User: The target is a DNA repair protein from Pseudomonadota, possibly just one domain.

Target sequence: MNTMTVDDFHATIEFDPELDMFRGEILGLNGGADFYGKNPKELRTELKRSLQTFLDVCKEKGIEPRRHIA

Starting nanobody, numbered sequentially: EVQLLESGGGLVQPGGSLRLSCAASGRPGDILIYGWFRQAPGKGREFVATIREIGDSTYYGDSVKGRFTISRDNSKNTAYLQMNSLRAEDTAVYYCAASLFYSRRDREEANYYYWGQGTQVTVSS

A model of the two together, with the target as the first chain:
Amino acid sequence: MNTMTVDDFHATIEFDPELDMFRGEILGLNGGADFYGKNPKELRTELKRSLQTFLDVCKEKGIEPRRHIA
Amino acid sequence: EVQLLESGGGLVQPGGSLRLSCAASGRPGDILIYGWFRQAPGKGREFVATIREIGDSTYYGDSVKGRFTISRDNSKNTAYLQMNSLRAEDTAVYYCAASLFYSRRDREEANYYYWGQGTQVTVSS
């Protein structure tokens, strides 16, 4: 399993054959903020952008961005 | 901040057609997924359709597949729901929803953070 990490958030990377791109899924979120890229540089850029947008929306909505794990 | 405003609802006879619009403002260029949901009296909110910007991929609920078409026009920051062959059971308040993120669960209302106020569609003789 290929992974990336930004600011203590981990993402898994898998190939999406329908789009001919790689799809990232950020783990541990109270929601979803998947991202897409064609190569590692794009994936890292899109991860940072998607994560920041998710955090901003959570702040706007008063939502804890990390999932509570029981 | 994203605001969504639905329009195009109304009264229509069975077999008729309506086109709903969802105008987005605030940060409409950041919307990656539009969804339509509906709620009939006394029932929970039901998924109707979703469209993702990546790949222009669409998905429909089983009860509307083949009759409804979701589309988007990014130049107008608007999503549409074309409803054909309407039936009495399509009577509901229709809600537009938007997400700024991709998700595997874009058919679930919990994955949408912005919602319109709803527009009434009534299918009656």

Model: All structures and outcomes here are computed, so every statement about binding is a prediction, not a measurement.

User: What happens when the binder's CDR3 changes from phenylalanine 101 to valine?

Model: The edit is predicted to boost binding, and this becomes the working design. Phenylalanine lies against target Ala33, Thr53, Phe54 and Val57. Valine keeps Thr53 and Phe54, while binder Leu100 reaches Val57 and binder Arg104 gains a backbone hydrogen bond with target Asp34. A smaller hydrophobic group may let the loop settle better.

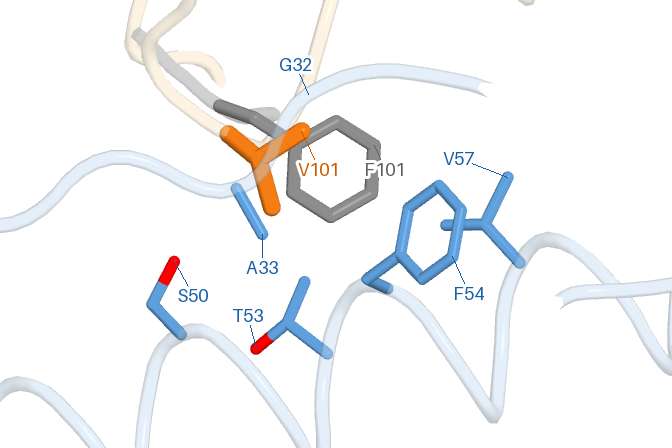
Phenylalanine 101 (old, gray) to valine (new, orange), with target residues including Ala33, Thr53, Phe54 and Val57 in blue. Throughout, dashed lines are the polar contacts of just the one model drawn; the description keeps to bonds found in a majority of the models.

User: In CDR2, what about arginine 52 to tyrosine with glycine 55 to serine?

Model: The pair ranks worse and is dropped. Tyrosine only grazes target Arg23 and Tyr36, losing arginine's hydrogen bond to Tyr36. Serine, like glycine, brushes target Leu19, but binder Ile54 loses its packing there. Either edit could be responsible.

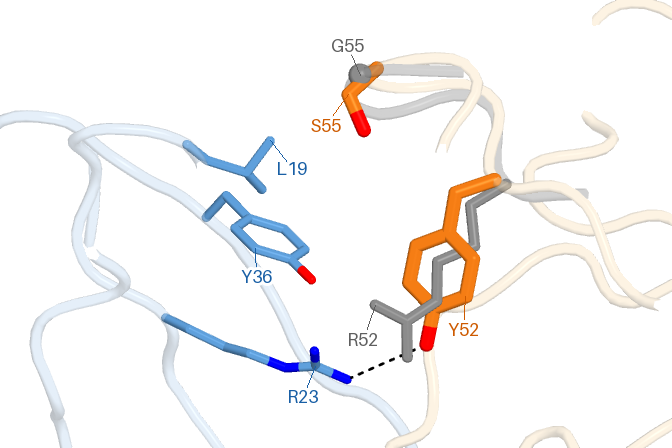
Arginine 52 to tyrosine and glycine 55 to serine, with target Leu19, Arg23 and Tyr36.

User: And arginine 27 to asparagine in CDR1, with valine 101 to leucine?

Model: The prediction is about level, so the working design stays. Asparagine loses a faint contact with target Glu60. Leucine adds target Ala33 to valine's contacts, and binder Glu1 forms a salt bridge with target Lys61, but binder Leu100 leaves target Val57. These shifts may cancel.

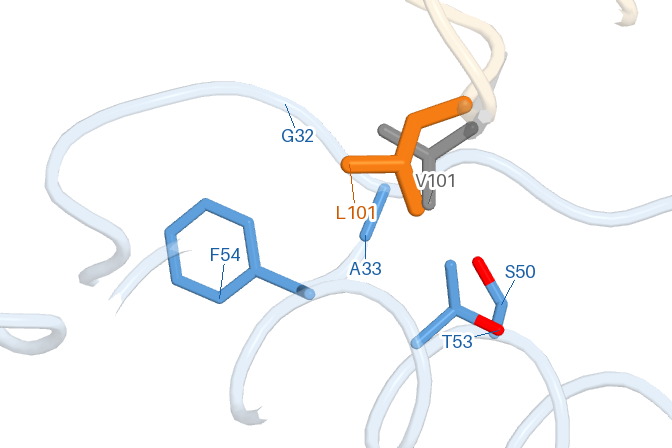
Valine 101 to leucine, with target Ala33, Thr53 and Phe54.

User: How about tyrosine 102 to arginine and tyrosine 114 to glutamate, both in CDR3?

Model: They come out far behind in the prediction and are discarded. Arg102 keeps the backbone hydrogen bond with target Asp34 and the packing on Asp34 and Tyr36. Glu114 pairs with target Lys61, but replaces a hydrogen bond to target Glu60 with likely repulsion. Binder Tyr113 also loses its backbone bond to Lys61. The blame cannot be divided between the edits.

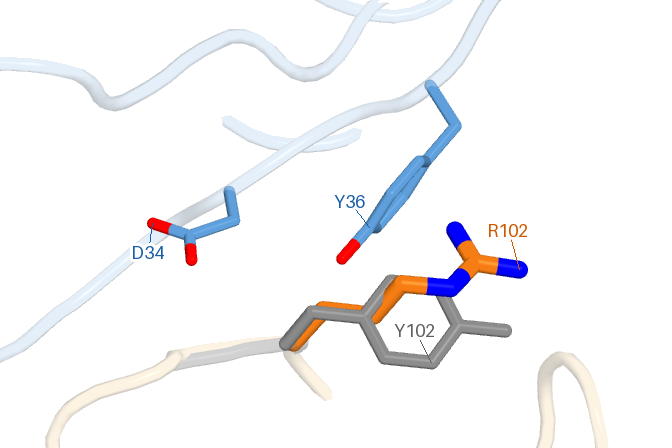
Tyrosine 102 to arginine, with target Asp34 and Tyr36.

User: What does serine 57 to arginine do in CDR2?

Model: Predicted binding barely moves, and serine stays. It has no stable target contact, whereas arginine forms salt bridges with target Asp16 and Glu18 and rests on Glu18 and Leu19. Exposed charge pairs may gain little over contact with water.

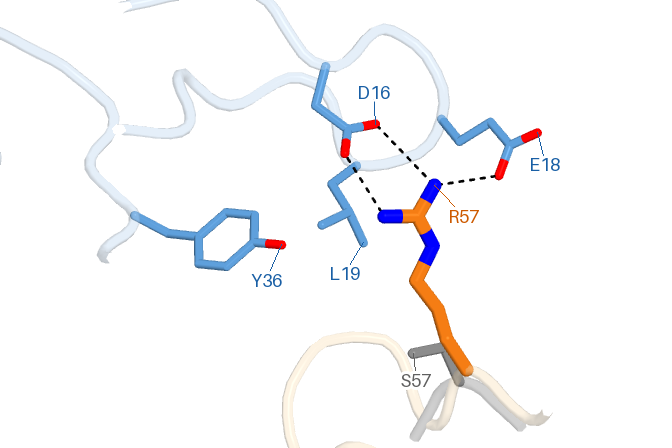
Serine 57 to arginine, with target Asp16, Glu18 and Leu19.

User: What about tyrosine 113 to leucine in CDR3, with tyrosine 114 to glutamate?

Model: This is a poorer predicted binder, so both tyrosines remain. Leu113 still touches target Ile63 but loses Val57 and the backbone hydrogen bond to Lys61. Glu114 again pairs with target Lys61 beside the negative Glu60. Either loss of an aromatic ring could matter.

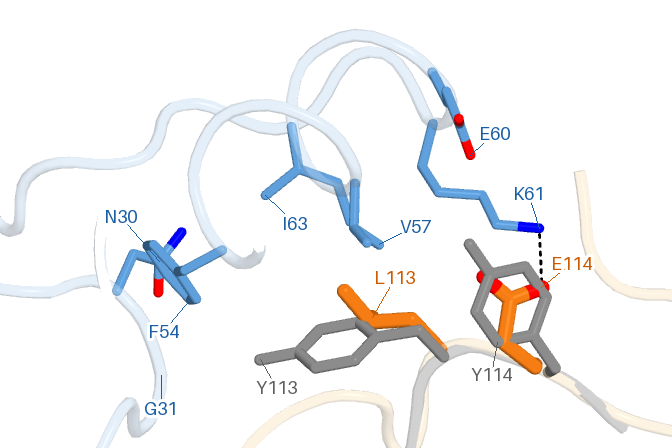
Tyrosine 113 to leucine and tyrosine 114 to glutamate, with target Val57, Glu60, Lys61 and Ile63.

User: And arginine 52 to tryptophan alone?

Model: It is predicted to diminish binding and is left out. Tryptophan leans on target Tyr36 where arginine makes a hydrogen bond, suggesting that a bulky ring is a poor substitute.

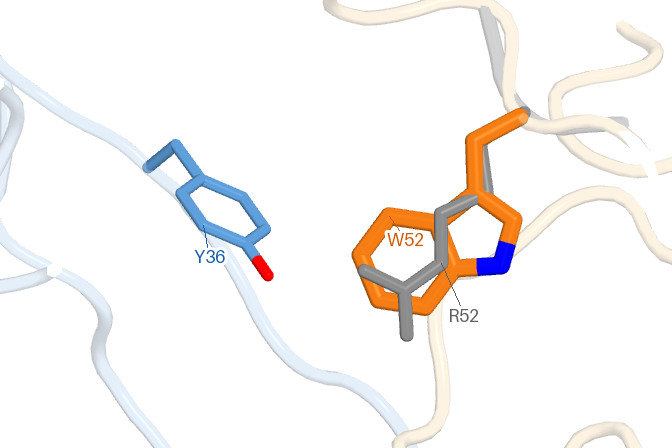
Arginine 52 to tryptophan, with target Tyr36.

User: How does tyrosine 113 to tryptophan fare?

Model: It ranks worse, so tyrosine stays. Tryptophan retains target Val57, Ile63 and the backbone bond to Lys61, and adds packing on Lys61. These contacts do not explain the decline, though the larger ring may fit awkwardly.

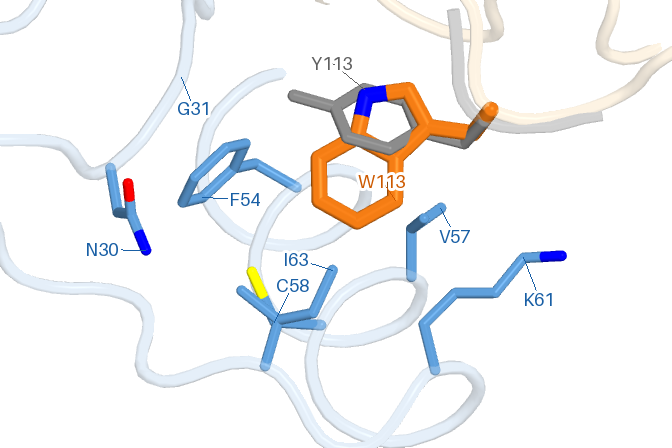
Tyrosine 113 to tryptophan, with target Val57, Lys61 and Ile63.

User: What about serine 103 to threonine in CDR3?

Model: This step comes out ahead in the prediction, and Thr103 joins the working design. Both residues only skim target Gly32 and Asp34, so contacts offer no explanation. Threonine's branched side chain might steady the loop.

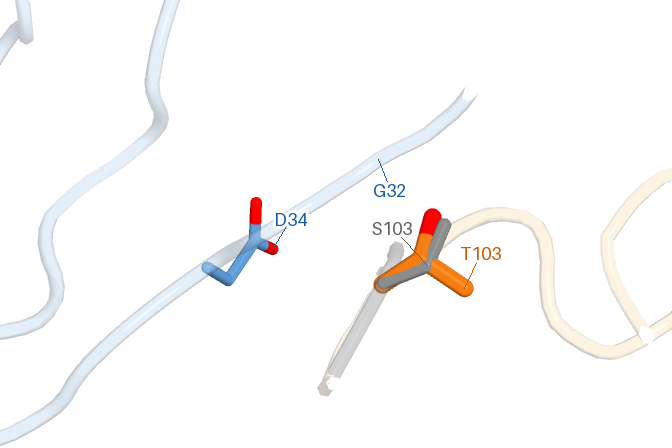
Serine 103 to threonine, with target Gly32 and Asp34.

User: With Thr103 in place, what does serine 57 to arginine do?

Model: It ranks about the same and is not kept. Arginine again reaches from a noncontacting position to pair with target Asp16 and Glu18 and touch Leu19, without a predicted benefit.

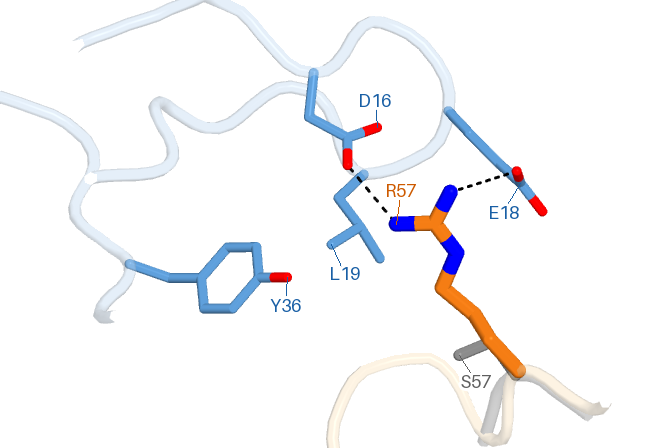
Serine 57 to arginine, with target Asp16, Glu18 and Leu19.

User: And that edit together with arginine 52 to leucine?

Model: The prediction is essentially unchanged, and neither is adopted. Arg57 makes the same salt bridges, now near the positive target Arg23. Arg52 has no stable target contact in the current working design, nor does leucine, so its hydrogen bond appears intermittent.

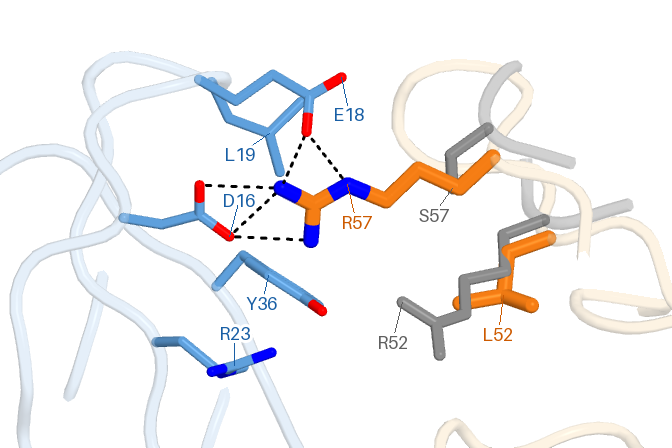
Serine 57 to arginine and arginine 52 to leucine, with target Asp16, Glu18, Arg23 and Tyr36.

User: What about aspartate 30 to glutamate in CDR1?

Model: It makes no clear predicted difference, so aspartate stays. The charge is conserved, and neither side chain engages the target consistently.

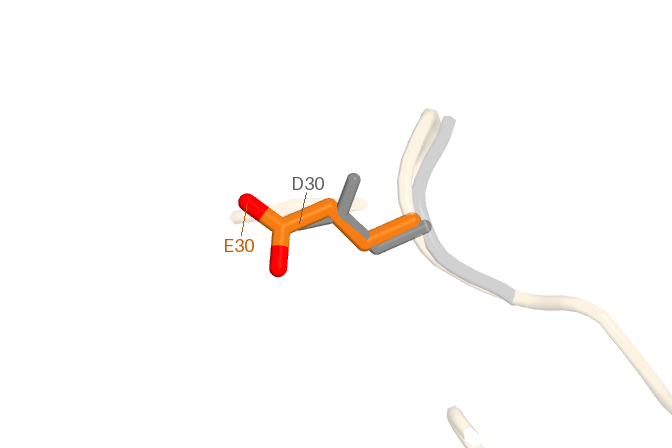
Aspartate 30 to glutamate, with no target residue near enough to draw.

User: How about leucine 32 to lysine in CDR1, with aspartate 106 to valine in CDR3?

Model: The result is a better predicted binder, and both edits enter the working design. Neither original residue holds a target contact, nor does valine, and lysine sits near the like-charged target Arg49. Elsewhere, binder Arg52 regains its hydrogen bond to target Tyr36, and binder Leu100 packs against target Thr53. The benefit may be indirect, and neither edit can be credited alone.

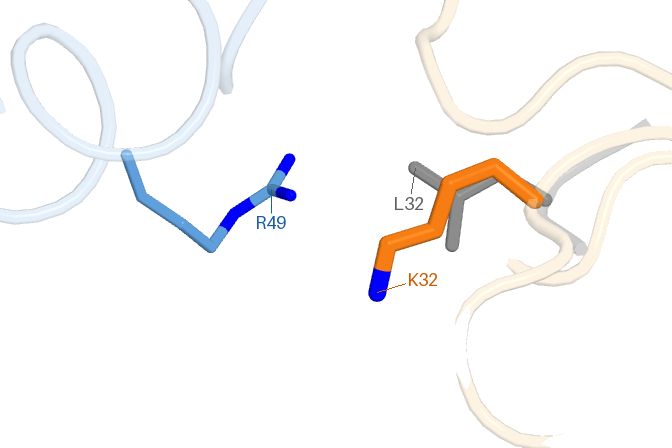
Leucine 32 to lysine, with target Arg49.

User: What does arginine 104 to glutamate do in CDR3?

Model: The two rank about equally, and arginine remains. Both lie against target Arg23. Glutamate turns that like-charge encounter into a salt bridge but approaches the negative target Asp16, perhaps trading one repulsion for another.

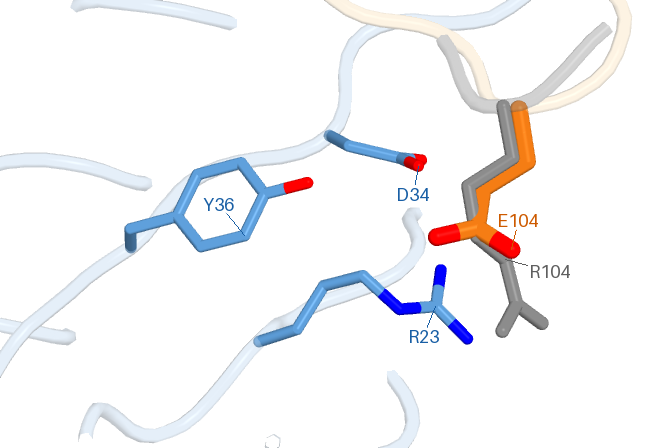
Arginine 104 to glutamate, with target Arg23, Asp34 and Tyr36.

User: And glycine 55 to aspartate?

Model: The edit is predicted to diminish binding and is dropped. Aspartate presses on target Leu19, which glycine only brushes, and binder Ile54 loses target Met21. As with the earlier serine, a side chain here may disturb Ile54's seating.

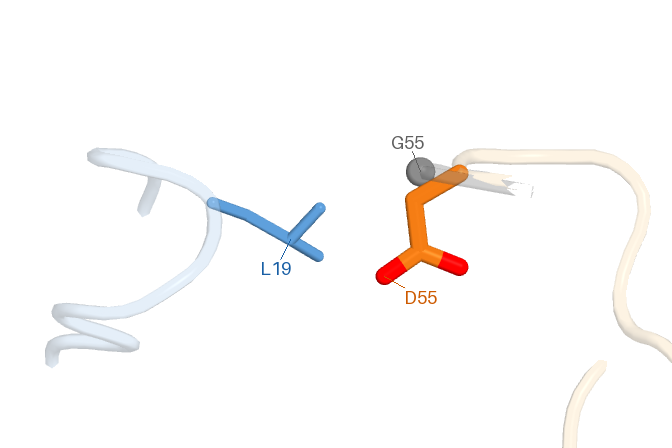
Glycine 55 to aspartate, with target Leu19.

User: What about reversing the first step, valine 101 to phenylalanine?

Model: It ranks far worse, so valine stays. Valine now contacts target Ala33, Thr53 and Phe54, and phenylalanine adds Val57. Both comparisons favor valine, suggesting that the ring crowds this site despite touching more of it.

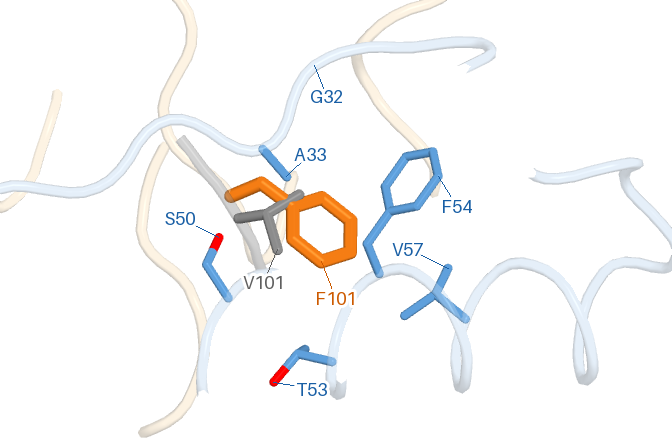
Valine 101 to phenylalanine, with target Ala33, Thr53, Phe54 and Val57.

User: How does isoleucine 54 to tyrosine fare in CDR2?

Model: It is a much poorer predicted binder and is discarded. Both residues sit against target Leu19, Met21 and Tyr36, and binder Tyr102 even gains a backbone bond with target Ala33. The contacts leave the drop unexplained, but this hydrophobic patch may suit a compact aliphatic group.

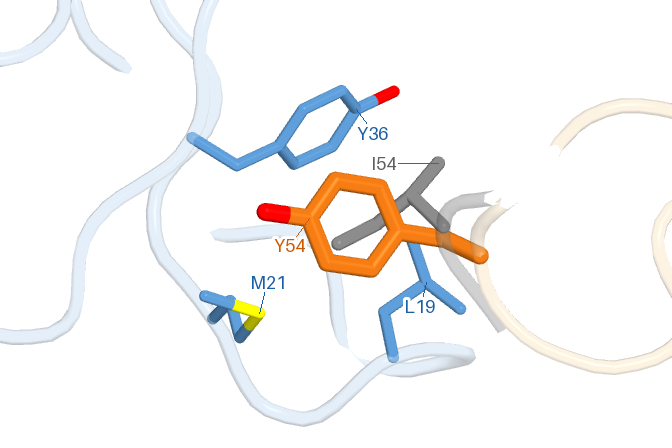
Isoleucine 54 to tyrosine, with target Leu19, Met21 and Tyr36.

User: And tyrosine 102 to phenylalanine with tyrosine 113 to serine?

Model: The pair comes out behind in the prediction and is not kept. Phe102 preserves the contacts with target Asp34 and Tyr36. Ser113 keeps the backbone bond to target Lys61 but loses Val57 and Ile63. That lost packing is the likelier cause, though the edits are not separated.

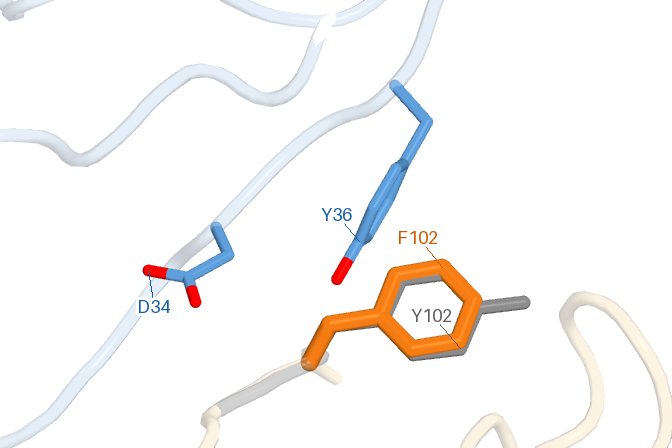
Tyrosine 102 to phenylalanine, with target Asp34 and Tyr36.

User: Which design is best overall, and what does this target want?

Model: The best carries Lys32, Val101, Thr103 and Val106. It ranks far better than the start, and its interface is confidently predicted.

Final sequence: EVQLLESGGGLVQPGGSLRLSCAASGRPGDIKIYGWFRQAPGKGREFVATIREIGDSTYYGDSVKGRFTISRDNSKNTAYLQMNSLRAEDTAVYYCAASLVYTRRVREEANYYYWGQGTQVTVSS

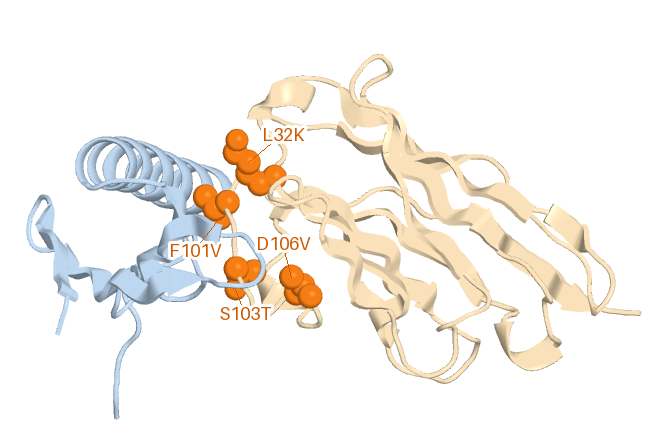
The final complex, with the target pale blue, the binder pale orange and the changed side chains as orange spheres.

The predictions favor compact hydrophobic side chains at two sites: binder Val101 against target Ala33, Thr53 and Phe54, and binder Ile54 against target Leu19, Met21 and Tyr36. Binder Tyr102 pairs backbone to backbone with target Asp34. Binder Tyr113 covers target Val57 and Ile63, while binder Tyr114 hydrogen bonds to target Glu60 and packs on Lys61, although replacements at 102 and 114 appear only alongside other edits.

Around this core, the predictions favor threonine at binder position 103, Lys32 and Val106 together, and keeping Gly55 and Arg52. They disfavor aromatic rings at 52, 54 and 101, tryptophan at 113, and probably a negative charge facing target Glu60. Added salt bridges from 57 or 104 bring no predicted gain, so fit appears to matter more here than extra contacts.